# Substitutions in a minibinder against a phage helix-turn-helix protein

The target is a helix-turn-helix domain containing protein from an uncultured Caudovirales phage.

Target sequence: MSSRTIRTSGFCPSDMKSNDILKQLWAIKSRAAEPVPKGYKSREDWAKEWGIHLSTARMWLMEMERAGKMKSVRLRFFDGRRIQMKYFYG

Starting binder: HEKEREMRLLLFGFIDLAKALRDMLKFYSKMSEEEKEEFVRPLRKAVKPMEILASSKESKRLVREAGRLLDNPSEESAEEAIKMAEDQLKKMQ

Predicted complex (target, then binder):
């Protein structure tokens, strides 16, 4: 007689729907990410908002940060698949 | 060098905006004035960072030129603006 089947309180991996497992894994990975501060956007988002090329937006953001007119943070960002370090400007 | 770098950064953005405007007006040649304003409204969002970046009189004049271009958009004025700005960048090399 296997003693492993006695008195664990009901969780069995075979009873858990795959959708629920994916939700749990996603929640674990997203908890390691850092929230983007209010008003901060990526370089790509700033370029889109300003209607200019990404290369121009990158240069503008760097110059505004250098001049003290904008701040940047580098944070752990979850891109939907993995966590990466990414810059956000605000 | 600082004034030259500042002007170069502004000219790149000015050309980006003027080209977007020219291409839109060329592609949608029969836009109503209301439709033009809806397209231009997002582009005006670039004027504020240009104002922040511009510190010299020459740079501030370029920002005013961007504002005027967006206030009275035409394919011809956008094309002229592109040419002027590209010529200026070439002379700064």
């Amino acid at each position: 007689m296997s003693s492993r089947t006695i008195r664990t309180s009901g969780f069995c991996p075979s009873d858990m729907k795959s959708n629920d497992i994916l939700k749990q894994l996603w929640a674990i990975k997203s908890r390691a990410a850092e929230p983007v501060p209010k008003g901060y956007k990526s370089r790509e988002d700033w370029a889109k908002e300003w209607g200019i090329h990404l290369s121009t937006a990158r240069m503008w953001l760097m110059e505004m940060e250098r001049a003290g007119k904008m701040k940047s943070v580098r944070l752990r960002f979850f891109d939907g698949r993995r966590i990466q370090m990414k810059y956000f400007y605000g | 060098h600082e004034k030259e770098r500042e002007m170069r950064l502004l000219l790149f953005g000015f050309i980006d905006l003027a080209k977007a405007l020219r291409d839109m007006l060329k592609f949608y040649s029969k836009m109503s004035e209301e439709e033009k304003e809806e397209f231009v409204r997002p582009l005006r969002k670039a004027v504020k960072p240009m104002e922040i970046l511009a510190s010299s009189k020459e740079s501030k004049r370029l920002v005013r030129e961007a504002g005027r271009l967006l206030d009275n958009p035409s394919e011809e004025s956008a094309e002229e603006a592109i040419k002027m700005a590209e010529d200026q960048l070439k002379k700064m090399q």

All structures and changes in binding described here are computed predictions, not laboratory measurements.

## L9→K

L9, in the binder's first helix, rests against target M59 and E63 and makes a backbone hydrogen bond with target W60. Is L9→K good or bad for predicted binding?

Result: Bad, by a wide margin, so the starting binder remains the parent. The mutant cannot be placed reliably on the target. A charged group is probably hard to bury here, even with the acidic target E63 nearby.

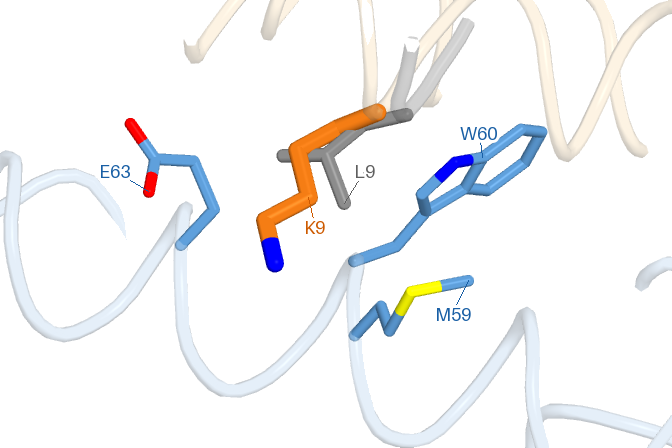
L9→K beside target M59, W60 and E63, with the old side chain in gray, the new one in orange and target residues in blue. Only one of the repeated predictions is pictured each time, with dashes for its possible hydrogen bonds; the text counts only contacts that most of the models share.

## F12→R

Binder F12, also in helix 1, lies against target M59. With F12→R, is modelled binding tightened or loosened?

Result: Loosened, by the look of the prediction. Arginine still reaches M59, but binder A46 loses contact with target W60. An aromatic ring likely suits the nonpolar methionine better than a charged side chain does.

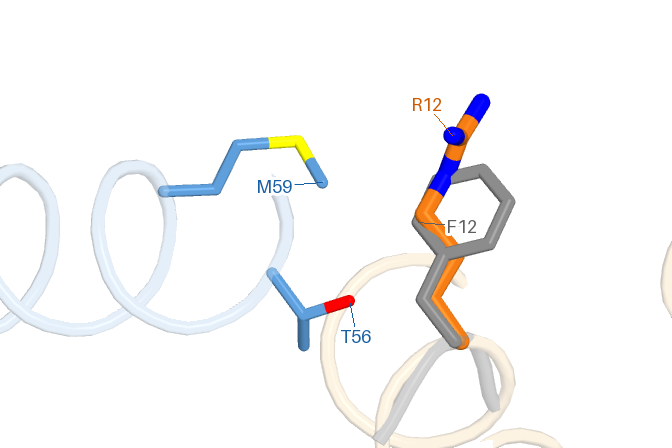
F12→R with target T56 and M59.

## L9→Y

Suppose L9→Y were present, putting a ring where leucine meets target M59, W60 and E63. Would the mutant be predicted to bind more poorly?

Result: Yes, it is a poorer binder in the prediction. Tyrosine keeps the same partners and the backbone hydrogen bond, so the contacts do not explain the loss. Its bulkier, rigid ring may fit less comfortably.

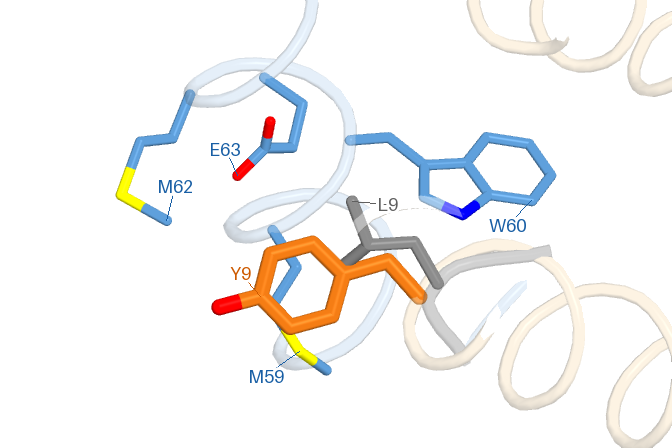
L9→Y with target M59, W60, M62 and E63.

## I52→K

The binder's I52, in helix 2, leans on target M64 and K69. How does I52→K compare with the parent in predicted affinity?

Result: It falls short. Lysine makes a backbone hydrogen bond with K69 but gives up the packing against both residues. Binder A46 also parts from target W60, and binder P49 from target M64. The lost nonpolar contact seems to outweigh the gains, which include a hydrogen bond from binder D16 to target H53.

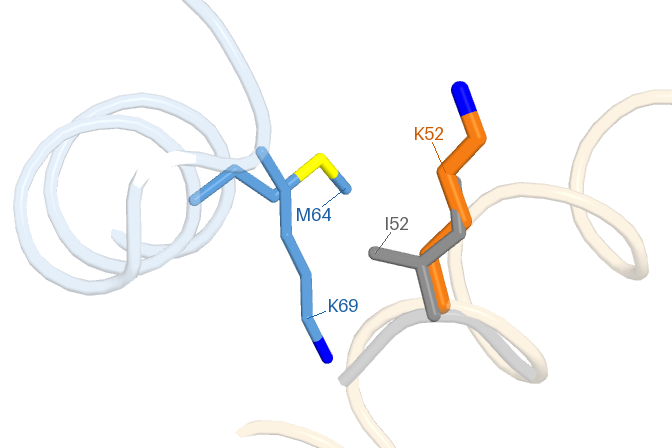
Binder I52→K with target M64 and K69.

## L17→I

Binder L17, in helix 1, sits against the target's I52, a loop residue. Imagine a mutant that differs from the parent only by L17→I. How would its affinity compare?

Result: Its predicted affinity is higher, and it becomes the parent. Isoleucine only grazes target I52, so added contact does not explain the gain. Branching closer to the backbone may leave the target loop more room to settle.

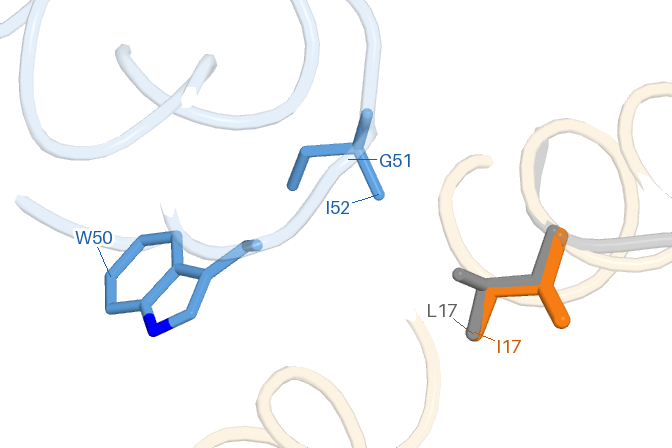
L17→I with target W50, G51 and I52.

## L53→F

Binder L53, in helix 2, nestles among target W60, E63 and M64. Claim: the L53→F mutant and the parent are predicted to bind about equally. True or false?

Result: False; the mutant is predicted to bind far worse. Phenylalanine touches the same residues, but neighbouring binder I52 loses target M64. The ring may be too large for this spot, nudging the helix away.

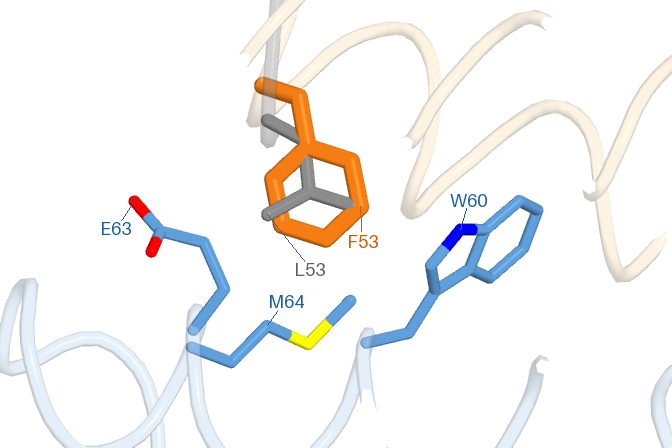
L53→F with target W60, E63 and M64.

## I17→W

The parent's I17 makes only glancing contact with target I52. Good or bad for computed binding: I17→W?

Result: Very bad. Tryptophan presses against target I52, binder D16 gains a hydrogen bond to target H53, and binder P42 reaches target W50. However, binder D16, L43 and A46 lose their packing against target I52, G51 and W60, respectively. Bulk here appears to shift the interface, which fits the idea that isoleucine helps by leaving room.

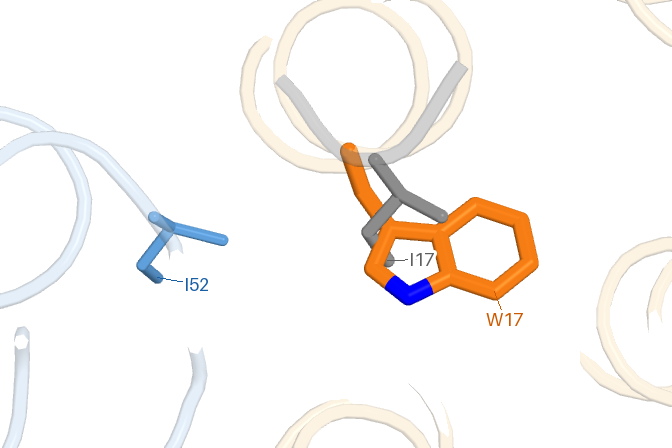
I17→W with target I52.

## K83→R

Binder K83, in helix 4, has no lasting contact with the target. With K83→R, is predicted binding tightened or loosened?

Result: Seemingly neither, and the substitution is not kept. Arginine finds no steady partner on the target either. It preserves the positive charge away from the interface, which probably explains the indifference.

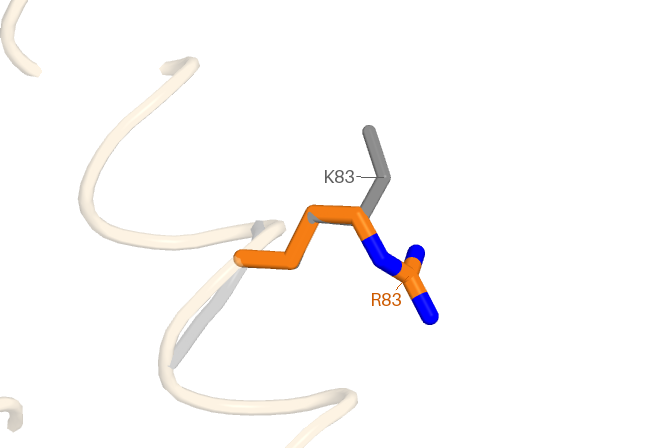
K83→R, with no target residue near enough to show.

## F39→I

Binder F39 belongs to helix 2 but does not consistently touch the target. Suppose F39→I were present. Would predicted binding suffer?

Result: No, it is about as good as before, and the parent stays. Isoleucine also remains off the interface, and presumably serves as an adequate nonpolar replacement within the binder.

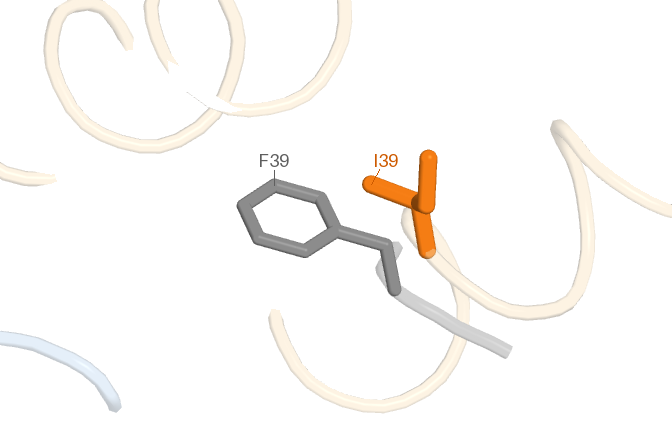
F39→I, with no target residue in drawing range.

## E65→R

Binder E65, in helix 3, has no regular partner on the target. How does the charge reversal E65→R compare with the parent in computed affinity?

Result: It matches the parent closely and is not carried forward. Arginine makes no steady target contact either, so the sign of the charge here seems to matter little.

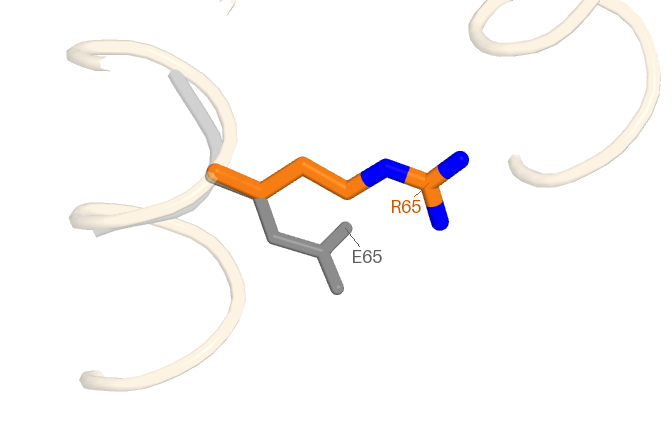
E65→R, with no target residue close enough to appear.

## L9→K with I17 present

Binder L9 still meets target M59 and E63, with a backbone hydrogen bond to target W60. Imagine the current parent altered only by L9→K. How would its affinity compare?

Result: Predicted affinity is much lower, and again no dependable bound arrangement emerges. The gain at position 17 apparently cannot offset the cost of a charge at position 9.

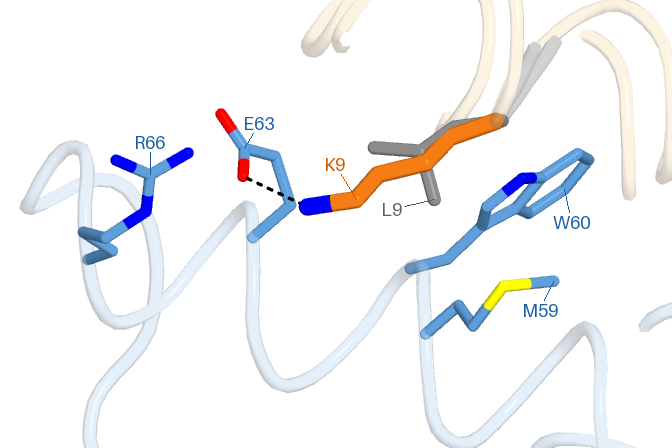
L9→K with target M59, W60, E63 and R66.

## L53→R

L53→R replaces the binder leucine that contacts target W60, E63 and M64. Claim: mutant and parent bind about equally in the prediction. True or false?

Result: False; modelled binding is far worse, and the complex is too uncertain for contacts to be read. Arginine could in principle pair with E63, but burying its charge beside W60 and M64 probably costs more.

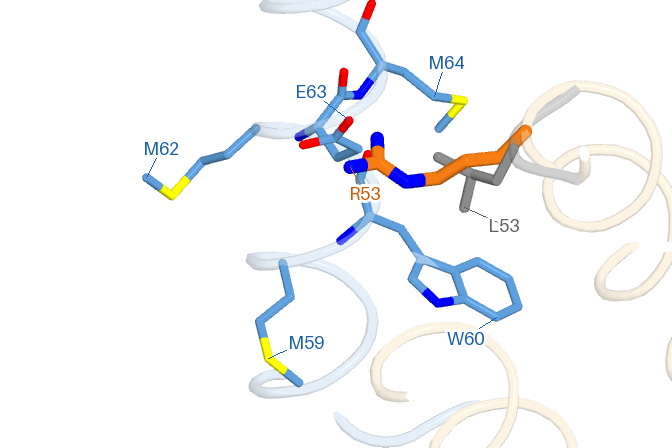
L53→R laid onto the parent's pose, with target M59, W60, M62, E63 and M64.

## M50→L

Binder M50, in helix 2, lies against target W60. Is M50→L good or bad for predicted binding?

Result: Bad, and severely so. The mutant has no well-defined position on the target. Both side chains are nonpolar, so shape is the likely issue: flexible, unbranched methionine may follow the tryptophan ring in a way that forked leucine cannot.

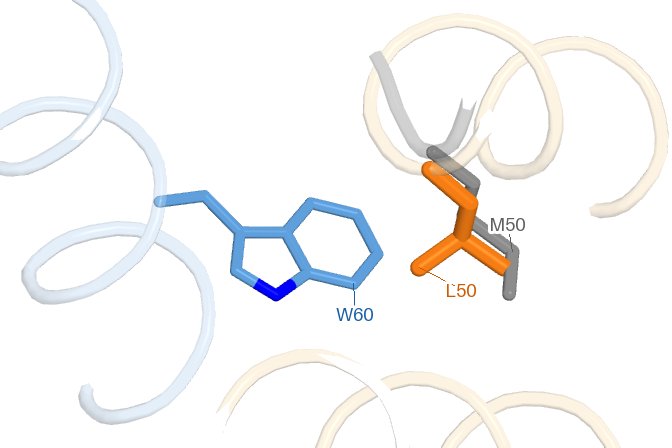
M50→L with target W60.

## L9→N

L9→N puts a small polar amide where the binder's leucine meets target M59, W60 and E63. Is computed binding tightened or loosened?

Result: Loosened, it appears. Asparagine keeps the M59 contact and the backbone hydrogen bond with W60, but no longer rests against E63. It probably offers too little nonpolar surface to replace leucine.

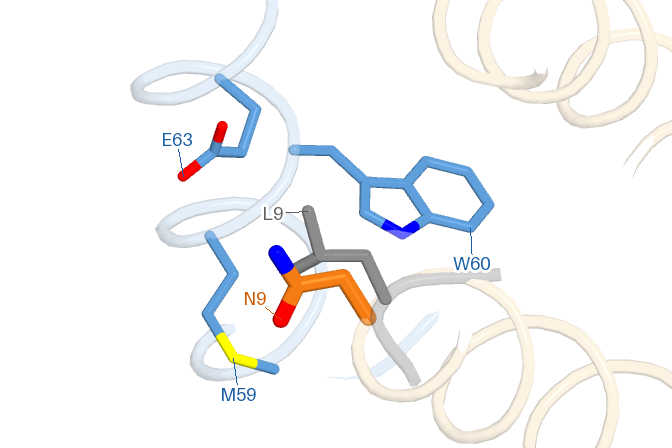
L9→N with target M59, W60 and E63.

## L43→A

Binder L43, in helix 2, touches G51 in a target loop. Suppose L43→A were present. Would the mutant be expected to bind more poorly?

Result: No, it is predicted to bind about as well, and the parent is retained. Alanine has no steady target contact, and binder A46 loses target W60. The G51 contact therefore seems to contribute little.

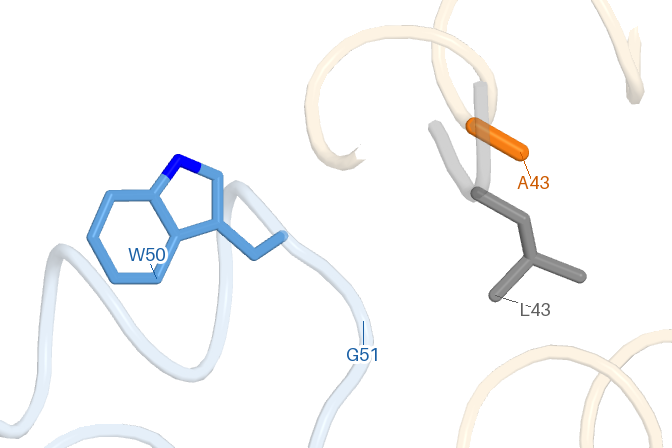
L43→A with target W50 and G51.

## L9→M

L9→M offers an unbranched side chain in place of the binder leucine next to target M59, W60 and E63. How does its predicted affinity compare with the parent's?

Result: The two are closely matched, so leucine stays. Methionine keeps the backbone hydrogen bond and the E63 contact, and lies against W60 instead of M59. Taken with lysine, tyrosine and asparagine, this suggests that the site needs a medium-sized nonpolar residue.

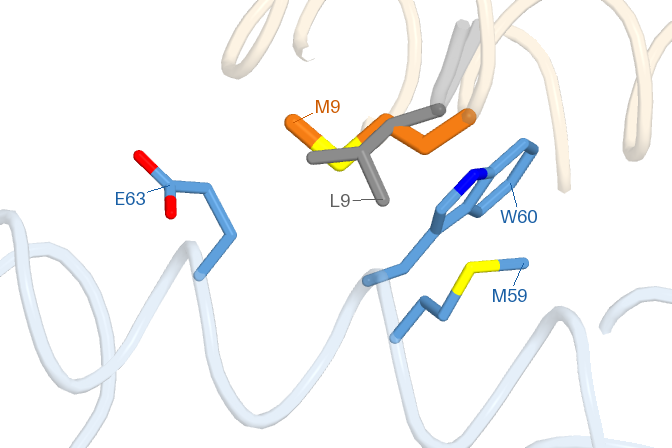
L9→M with target M59, W60 and E63.

## A46→L

Binder A46, in helix 2, is in contact with target W50 and W60. Imagine a version of the parent whose only change is A46→L. How would its affinity compare?

Result: Computed affinity is far lower, with no trustworthy placement on the target. The space beside the tryptophans probably admits a methyl group but not a leucine side chain.

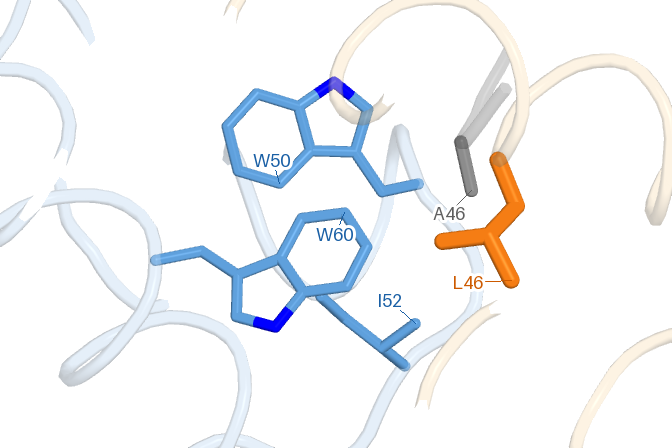
A46→L with target W50, I52 and W60.

## P49→V

Binder P49, in helix 2, faces and touches target W50, W60 and M64. Claim: the P49→V mutant and the parent have about equal predicted affinity. True or false?

Result: False; the mutant is predicted to bind better and becomes the parent. Valine keeps the same partners, while binder P42 gains contact with target W50 and binder K45 forms a salt bridge with target E49. Binder L9 shifts its packing from target M59 to W60. Valine restores the backbone NH that proline lacks, which may let helix 2 lie more favorably along the target.

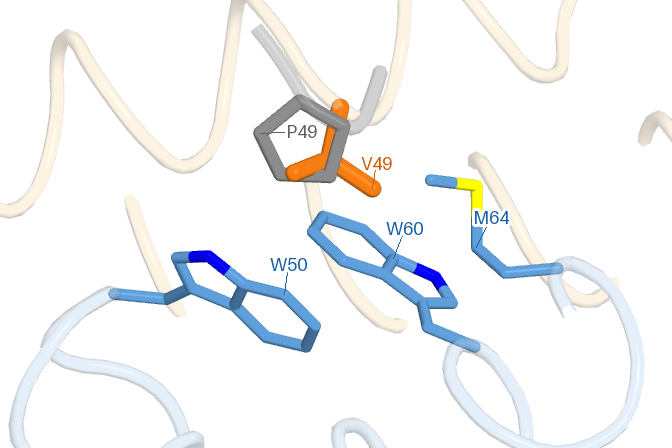
P49→V with target W50, W60 and M64.

## L53→G

L53→G removes the binder side chain that meets target W60, E63 and M64. Good or bad for modelled binding?

Result: Bad, and the parent stands. Glycine holds no steady contact with the target. Binder I52 and K45 stop packing against target M64 and E49, respectively, although binder L9 regains target M59. Glycine likely leaves a gap and loosens the helix, whereas phenylalanine and arginine bring too much bulk or charge.

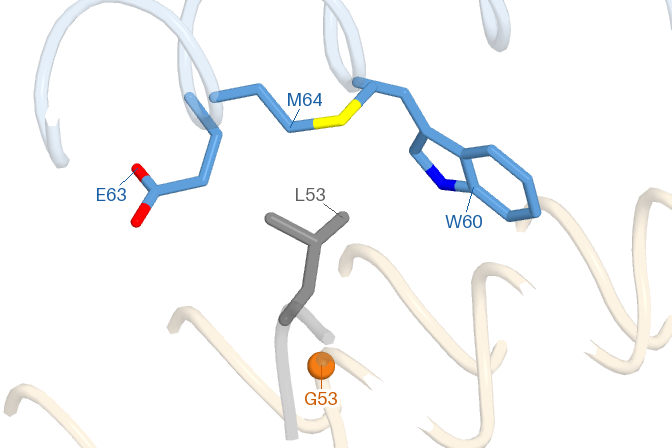
L53→G with target W60, E63 and M64.

## The final design

The best design carries L17→I and P49→V. Its complex is confidently modelled, and it is predicted to bind far better than the starting binder.

Final sequence: HEKEREMRLLLFGFIDIAKALRDMLKFYSKMSEEEKEEFVRPLRKAVKVMEILASSKESKRLVREAGRLLDNPSEESAEEAIKMAEDQLKKMQ

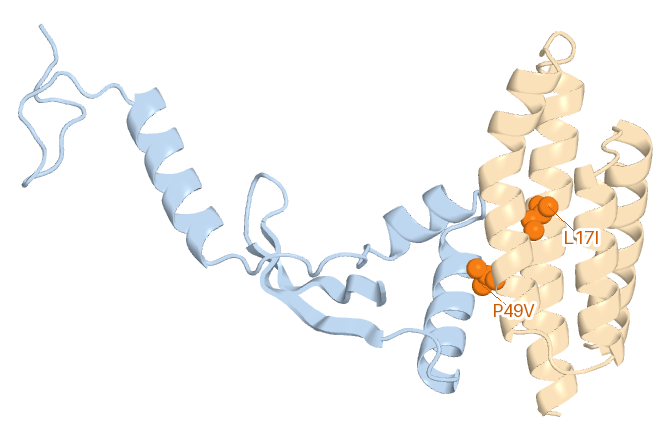
The whole final complex, with the target in pale blue, the binder in pale orange and the side chains from L17→I and P49→V as orange spheres.

## What does this target want from a binder?

The predictions favor a closely fitted nonpolar surface on binder helices 1 and 2, covering target W60 and its neighbours W50, M59 and M64. On helix 2, that means a small alanine at 46, valine in preference to proline at 49, methionine at 50, isoleucine over lysine at 52 and leucine at 53. On helix 1, it means leucine or methionine at 9, phenylalanine over arginine at 12 and a compact isoleucine at 17.

Polar contacts border this patch in the final model. Binder D16 hydrogen-bonds to target T56 and the backbone of target H53, while binder R5 and K45 form salt bridges with target E63 and E49, respectively. No mutant tests these binder positions, so their contribution is unknown. The substitutions tried at binder positions 39, 43, 65 and 83 make little difference.

The predictions argue against positive charge at binder positions 9, 12, 52 and 53, against larger aromatic side chains at 9, 17 and 53, and against leucine at 46 or 50. Asparagine at 9 and glycine at 53 also fare worse. Nonpolar character alone is not enough: they favor side chains whose size and shape match each site.